# Antibody variants against Drosophila gonadal protein gdl

The target, gonadal protein gdl from Drosophila melanogaster: MADIPATSEGSANTSEAVVEYQQPTPEFLQRKIYFLVDQLRTYHSELPENLQTRISYDLLTELANCVLNDGIFVIVKALMELQHETERHLIKIRMQAENEYEIEVAEWRSKIKDPEELRHILGLMKIKHTKKLHESDTKIIEILDQKVNDQQSTLQKAGVPGFYVTENPKEIKIQMFLLDFILRLSRLKYEPGK

The starting antibody Fv: VH: EVQLVESGGGLVQPGGSLRLSCAASGYSISSGYWWSWIRQAPGKGLEWLARIDIDDDKYYSTSLKSRLTISRDNSKNTLYLQLNSLRAEDTAVYYCARGLWSYRFDYWGQGTLVTVSS VL: DIQLTQSPSSLSASVGDRVTITCRASQSVNASYLAWYQQKPGKAPKLLIYDASNRATGIPSRFSGSGSGTDFTLTISSLQPEDFATYYCQQYTNWPLTFGQGTKVEIK

Computed backbone of the complex, before any changes:
Amino acid sequence: MADIPATSEGSANTSEAVVEYQQPTPEFLQRKIYFLVDQLRTYHSELPENLQTRISYDLLTELANCVLNDGIFVIVKALMELQHETERHLIKIRMQAENEYEIEVAEWRSKIKDPEELRHILGLMKIKHTKKLHESDTKIIEILDQKVNDQQSTLQKAGVPGFYVTENPKEIKIQMFLLDFILRLSRLKYEPGK
Amino acid sequence: EVQLVESGGGLVQPGGSLRLSCAASGYSISSGYWWSWIRQAPGKGLEWLARIDIDDDKYYSTSLKSRLTISRDNSKNTLYLQLNSLRAEDTAVYYCARGLWSYRFDYWGQGTLVTVSS
Amino acid sequence: DIQLTQSPSSLSASVGDRVTITCRASQSVNASYLAWYQQKPGKAPKLLIYDASNRATGIPSRFSGSGSGTDFTLTISSLQPEDFATYYCQQYTNWPLTFGQGTKVEIK
Repeated sequence: MADIPATSEGSANTSEAVVEYQQPTPEFLQRKIYFLVDQLRTYHSELPENLQTRISYDLLTELANCVLNDGIFVIVKALMELQHETERHLIKIRMQAENEYEIEVAEWRSKIKDPEELRHILGLMKIKHTKKLHESDTKIIEILDQKVNDQQSTLQKAGVPGFYVTENPKEIKIQMFLLDFILRLSRLKYEPGK
Repeated sequence: EVQLVESGGGLVQPGGSLRLSCAASGYSISSGYWWSWIRQAPGKGLEWLARIDIDDDKYYSTSLKSRLTISRDNSKNTLYLQLNSLRAEDTAVYYCARGLWSYRFDYWGQGTLVTVSS
Repeated sequence: DIQLTQSPSSLSASVGDRVTITCRASQSVNASYLAWYQQKPGKAPKLLIYDASNRATGIPSRFSGSGSGTDFTLTISSLQPEDFATYYCQQYTNWPLTFGQGTKVEIK
């Protein structure tokens, strides 16, 4: 006598219904694409007018087709997290250098009594620290630029329309909005009748 | 945290003008992001004012756009906000902030106080 | 414009208390593009939570966010002395970007 309708074996009698819905029909995919395109056109209409002319409706349709494969959402979310983690890590390293400089300054202030000698020493330390920070900032920018390049290459290889390696700020900005559109779609739930 | 240092605040008479600066270090203002000015009147909440994007496109709060100009000088790694026709209600701490891809603000400057005395 | 209304506007709590702050949007915040900030007197705001539920780097696990659509919540599971501050929500789904009016958390 199964007191739990937890017919763990009884779940088997619903297996026929599960099989019936495991493979979406062409009609389901067509309705899903219309839904996705409608969402993308809404997002597009919210852009400043100069950006609207740079992102064609054909591109939106291509994006909708591309994200019918849920794997693209996983890729995009992972790339955005990797970008954010890289930025945070680089900033932490720079902050540590600033903190170490402040500690050194405090140590010299406590050791040197002569104001002119202290001013001279701190002046030399500031020049050296400024040079170090400039070199560090240049390296940080190079690392972040490479991450953008890697992101563009990954999305291009994954077949996401609108993505390619570029350093042109105008094109990068378009790609940022396309990523935003994909992220917005990834958070929607499309289940007809559910 | 990224160091953003605002300057150029102070006491200004009504009808006057002011140019605020935001010097960035630890990150280039020319790379991959957008930058904003946000203000906070004493005892009040936060109000977004303007933003400048990687491609130099500029956007302004609708109610203030006739009195604001945002700009940047990438060679000096510095962001600017020009405020004109100042009024008493413009008294606030003015922050610059970095916006990420989805327009949230992950780094803020310390703020500069603008006082418009009548 | 999306208007954000926080509740309560202020509250008093003791160390160790569980604190809940809500943010209601005048229209749906698509993709849960909502952030929470902490601001202490005389300091700039600090990002706590982004995308409704993700903690920013370095933020203690006692801070959590939840919600979607028009209703969002920030929770501090066990209030610490350094958590007495004003908290703001901000939406970034539509321009212009807008902030809630703030919730001040004070020591009881």

The site was largely helical. At the start, aspartates in VH CDR-H2 paired with target Lys173, CDR-H3 aromatics lay against target Met176 and Phe177, and VL reached target Asp180, Arg184 and Arg187. Numbering is sequential along each chain.

All structures and mutation effects came from a predictive model, not from measurement. Each design was compared with the parent sequence, meaning the best one up to that point.

## VH G26H

With G26H in CDR-H1, predicted affinity was essentially unchanged. The glycine backbone had hydrogen-bonded to target Asp137, whereas histidine rested against target Leu133, perhaps an even trade. Glycine stayed.

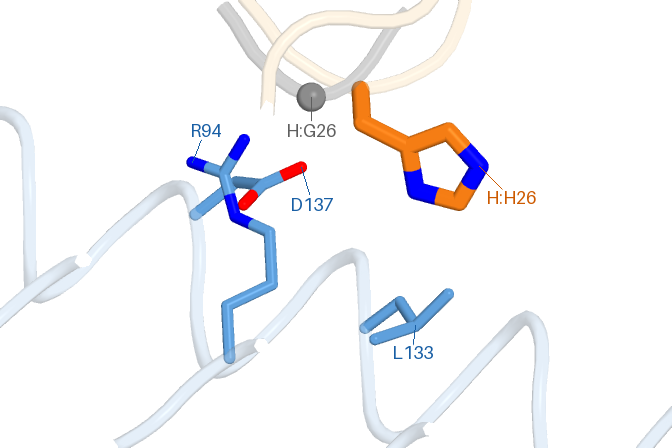
VH G26H near target Arg94, Leu133 and Asp137, with the old binder overlaid on the new pose (old side chain gray, new orange, target blue). These views use one predicted model apiece and draw its polar contacts as dashes; the description keeps to bonds found in a majority of the models.

## VL A31T

A31T in CDR-L1 scored level with the parent sequence. Alanine had touched target Arg187 and hydrogen-bonded to it through the backbone. The branched threonine only grazed that arginine, though new VH contacts may have compensated. It was not kept.

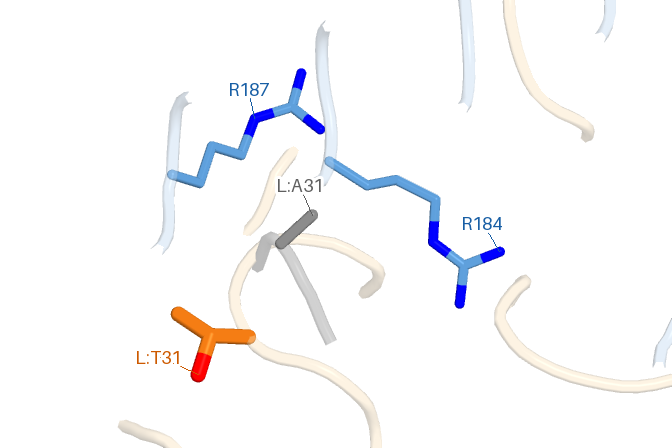
VL A31T beside target Arg184 and Arg187.

## VL A31S

A31S increased predicted affinity and was carried forward. Position 31 switched from target Arg187 to Arg184, gaining a hydrogen bond there, while VL Asn30 and Trp95 reached target Glu46 and Pro48, respectively. Threonine had also offered a hydroxyl, so serine's smaller size probably mattered.

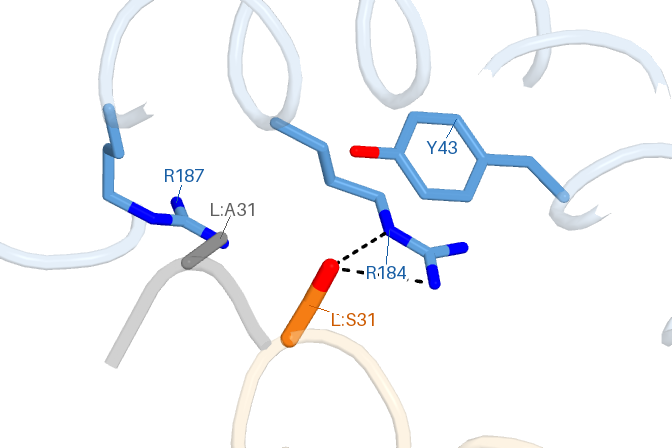
VL A31S with target Tyr43, Arg184 and Arg187.

## VL N94Y and W95D

Together, N94Y and W95D in CDR-L3 scored below the parent sequence and were dropped. VL Asn94 had contacted target Glu46, and VL Trp95 target Pro48. Neither replacement found a stable partner, and the antibody shifted. Losing a ring against proline, or bringing an acid near glutamate, could have contributed.

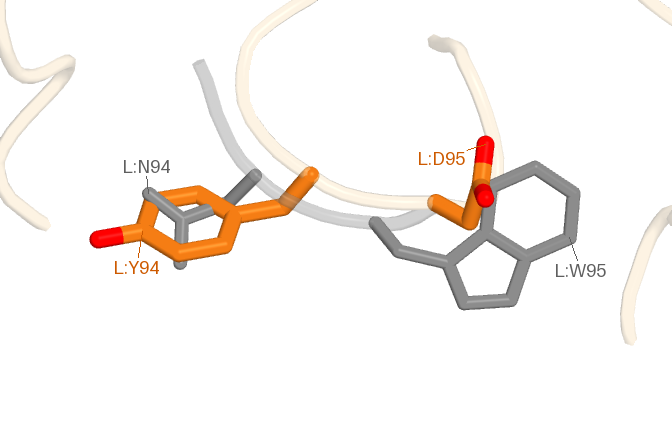
VL N94Y and W95D, with the old binder overlaid on the new pose.

## VH D55N and VL N94T

Combining VH D55N with VL N94T decreased predicted affinity sharply, and neither was retained. VH Asp55 had formed salt bridges with target Arg54 and Lys173, while VL Asn94 touched target Glu46. The model could not place this variant reliably. Neutral asparagine cannot form salt bridges, a plausible cause, although the mutations were not separated.

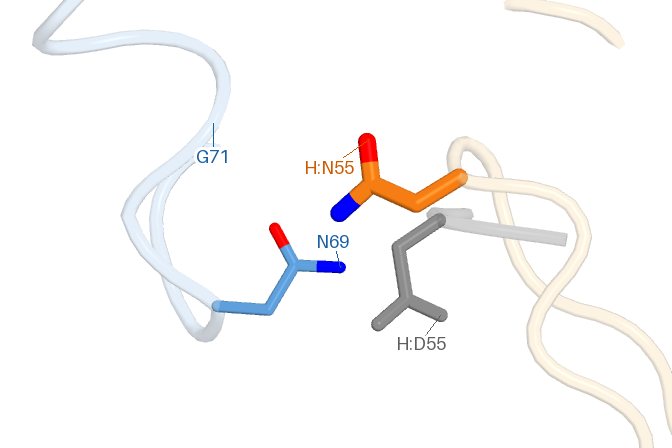
VH D55N near target Asn69 and Gly71, with the old binder overlaid on the new pose.

## VL N54W

N54W in CDR-L2 scored below the parent sequence and was set aside. Neither residue contacted the target consistently, so local contacts did not explain the result. The antibody moved, however, losing the hydrogen bond between VL Ser31 and target Arg184.

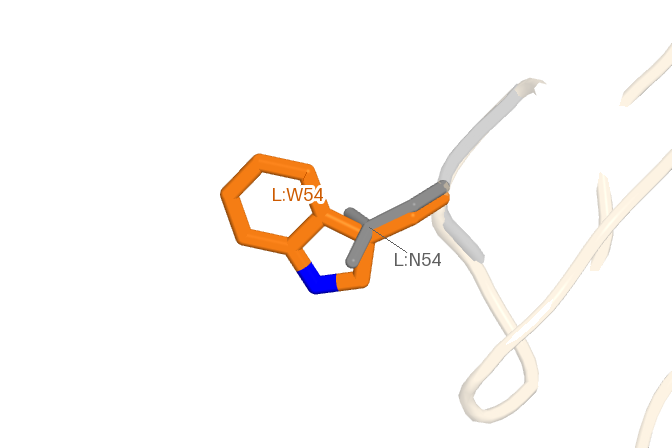
VL N54W, with the old binder overlaid on the new pose.

## VH I54W and VL N94S

With VH I54W and VL N94S, predicted affinity increased, and both entered the parent sequence. In CDR-H2, isoleucine had lain against target Ile172 and Lys173; tryptophan covered Lys173 and Met176, whose long side chains suit a broad ring. VL Ser94 kept the contact with target Glu46.

The pose also shifted, adding backbone hydrogen bonds from VH Asp55 to target Lys170 and from VL Trp95 to target Glu46, while the salt bridge to target Arg54 disappeared. Either mutation, or both, could explain the gain.

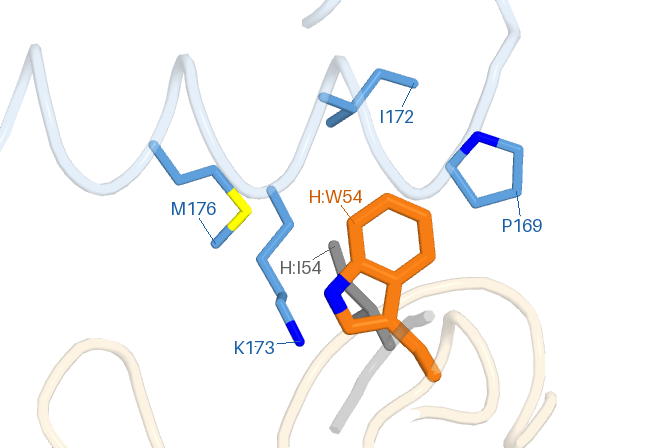
VH I54W among target Pro169, Ile172, Lys173 and Met176.

## VH W54E and D55I

The W54E and D55I design scored far below the parent sequence and was discarded. Its placement was uncertain, but it lacked both the ring against target Met176 and the aspartate that had engaged target Lys170 and Lys173. Moving the negative charge one position along apparently could not compensate.

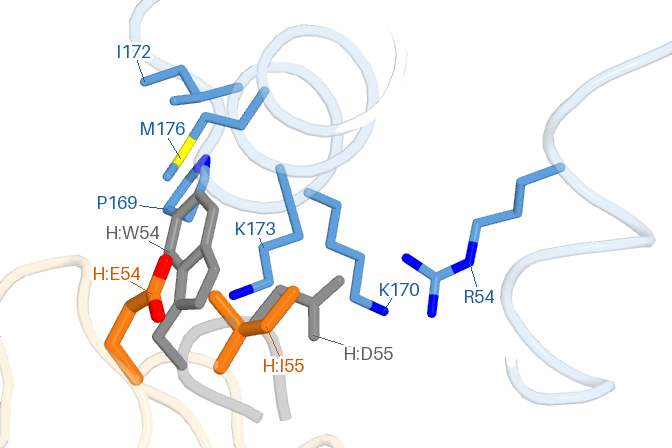
VH W54E and D55I near target Pro169, Lys170, Lys173 and Met176.

## VL Y33W and S94N

Y33W with S94N greatly decreased predicted affinity, gave no dependable pose and was not kept. In CDR-L1, Tyr33 had hydrogen-bonded to target Asp180 and Arg187 and leaned on Arg184; VL Ser94 had touched target Glu46. Since asparagine at 94 had been tolerated earlier, suspicion fell on the tryptophan, which is bulkier and lacks tyrosine's hydroxyl.

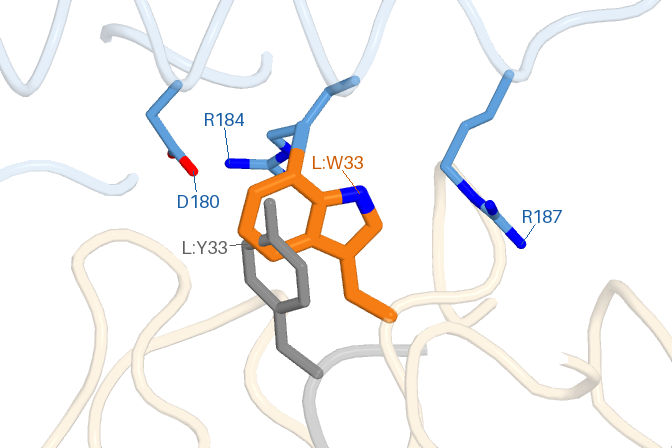
VL Y33W with target Asp180, Arg184 and Arg187.

## VL Y33E and T93A

Paired, Y33E and T93A scored far below the parent sequence, which stayed unchanged. The new contacts could not be assigned. VL Thr93 had only brushed target Glu46 and Arg184, so replacing the tyrosine with an acid beside target Asp180 seemed the likelier cause.

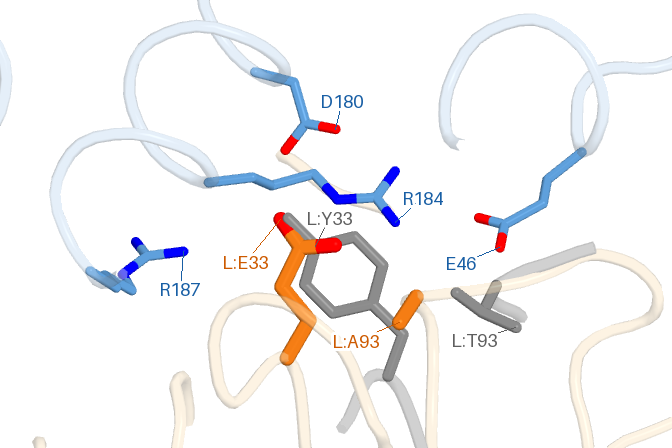
VL Y33E and T93A near target Glu46, Asp180, Arg184 and Arg187.

## VL T93Y and W95R

After T93Y and W95R, predicted affinity decreased steeply, and both were dropped. VL Trp95 had rested on target Pro48 and shared a backbone hydrogen bond with target Glu46. Arginine may have replaced that ring poorly, or tyrosine may have crowded position 93; the pose was too uncertain to tell.

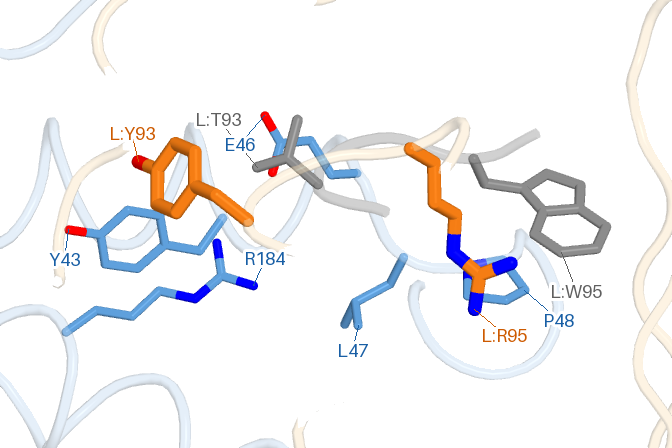
VL T93Y and W95R near target Tyr43, Glu46, Pro48 and Arg184.

## VH W34Y and VL T93S

VH W34Y with VL T93S scored slightly above the parent sequence, and both were kept. In CDR-H1, tryptophan had contacted target Met176, whereas tyrosine just skimmed target Lys173 and Phe177. VL Ser93, like threonine, lightly touched target Glu46 and Arg184. VL Asn30 gained packing against that glutamate, but the contacts offered no clear explanation for the small gain.

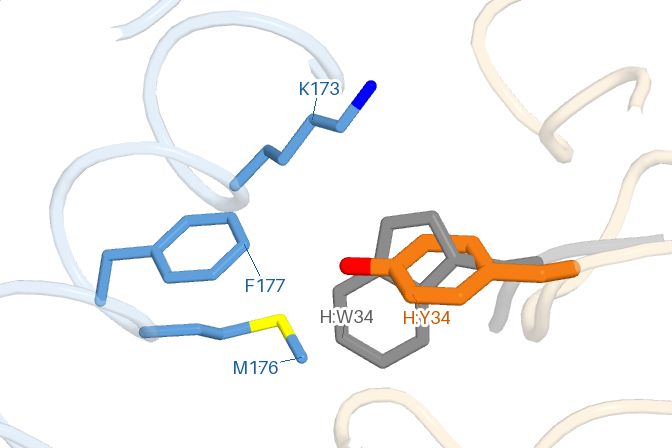
VH W34Y beside target Lys173, Met176 and Phe177.

## VH D55Y and Y103I

D55Y plus Y103I brought a large decrease in predicted affinity and was rejected. No trustworthy pose emerged. The pair removed a salt bridge to target Lys173 and the CDR-H3 ring that had met target Phe177, and either loss could have been costly.

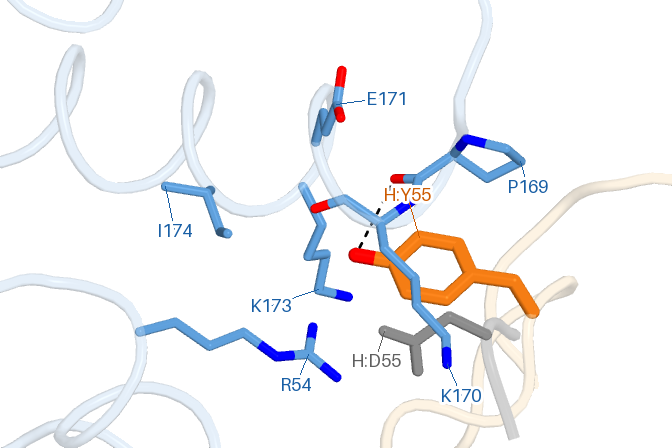
VH D55Y near target Arg54, Pro169, Lys170 and Lys173.

## VH D57Y and W101F

The design carrying D57Y and W101F scored far below the parent sequence and was not adopted. VH Asp57 had bridged target Lys170 and Lys173, while VH Trp101 spanned target Met176, Phe177 and Asp180. Lost charge and a smaller ring were both plausible causes, though the variant could not be positioned reliably.

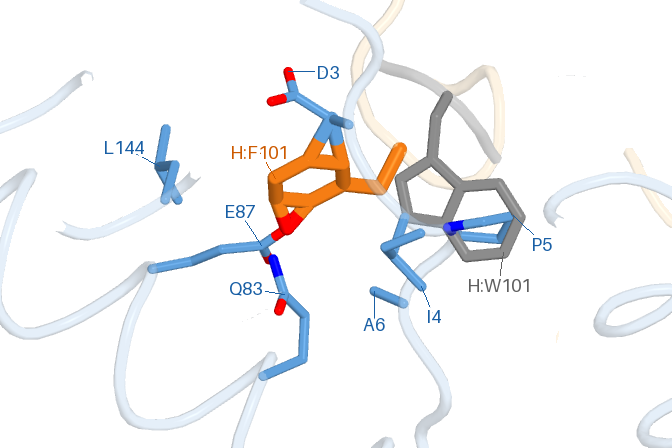
VH W101F near target Ile4, Gln83, Glu87 and Leu144, with the old binder overlaid on the new pose.

## What gdl wants from a binder

The best design combined VH W34Y and I54W with VL A31S, T93S and N94S: VH: EVQLVESGGGLVQPGGSLRLSCAASGYSISSGYYWSWIRQAPGKGLEWLARIDWDDDKYYSTSLKSRLTISRDNSKNTLYLQLNSLRAEDTAVYYCARGLWSYRFDYWGQGTLVTVSS VL: DIQLTQSPSSLSASVGDRVTITCRASQSVNSSYLAWYQQKPGKAPKLLIYDASNRATGIPSRFSGSGSGTDFTLTISSLQPEDFATYYCQQYSSWPLTFGQGTKVEIK

It scored far above the starting sequence, with a confidently predicted interface.

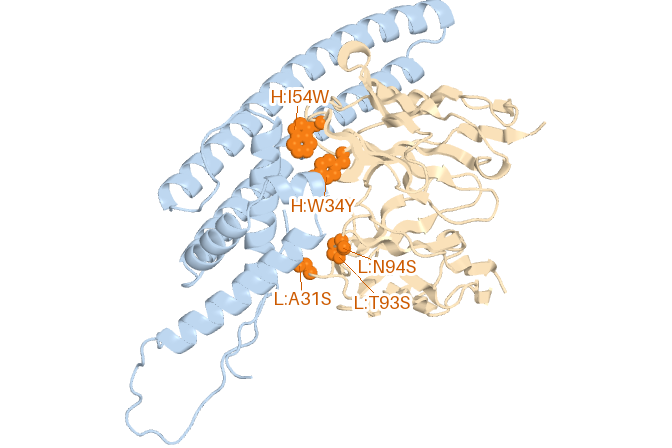
The final complex, with gdl pale blue, the antibody pale orange and side chains differing from the start as orange spheres.

In VH, the predictions favored aspartates at 53, 55 and 57 facing target Lys170 and Lys173. Beside them, aromatic VH Trp54, Trp101 and Tyr103 covered the hydrophobic patch at target Met176 and Phe177.

In VL, they favored a small hydrogen-bonding serine at 31 for target Arg184, tyrosine at 33 for target Asp180, and tryptophan at 95 against target Pro48. Serines at VL 93 and 94 suited the region around target Glu46.

The predictions argued against removing the CDR-H2 charges, replacing those aromatic rings, or putting bulky residues at VL 54, 93 or 94. Most of these cautions came from paired mutations, so they apply more firmly to the combinations than to any single position.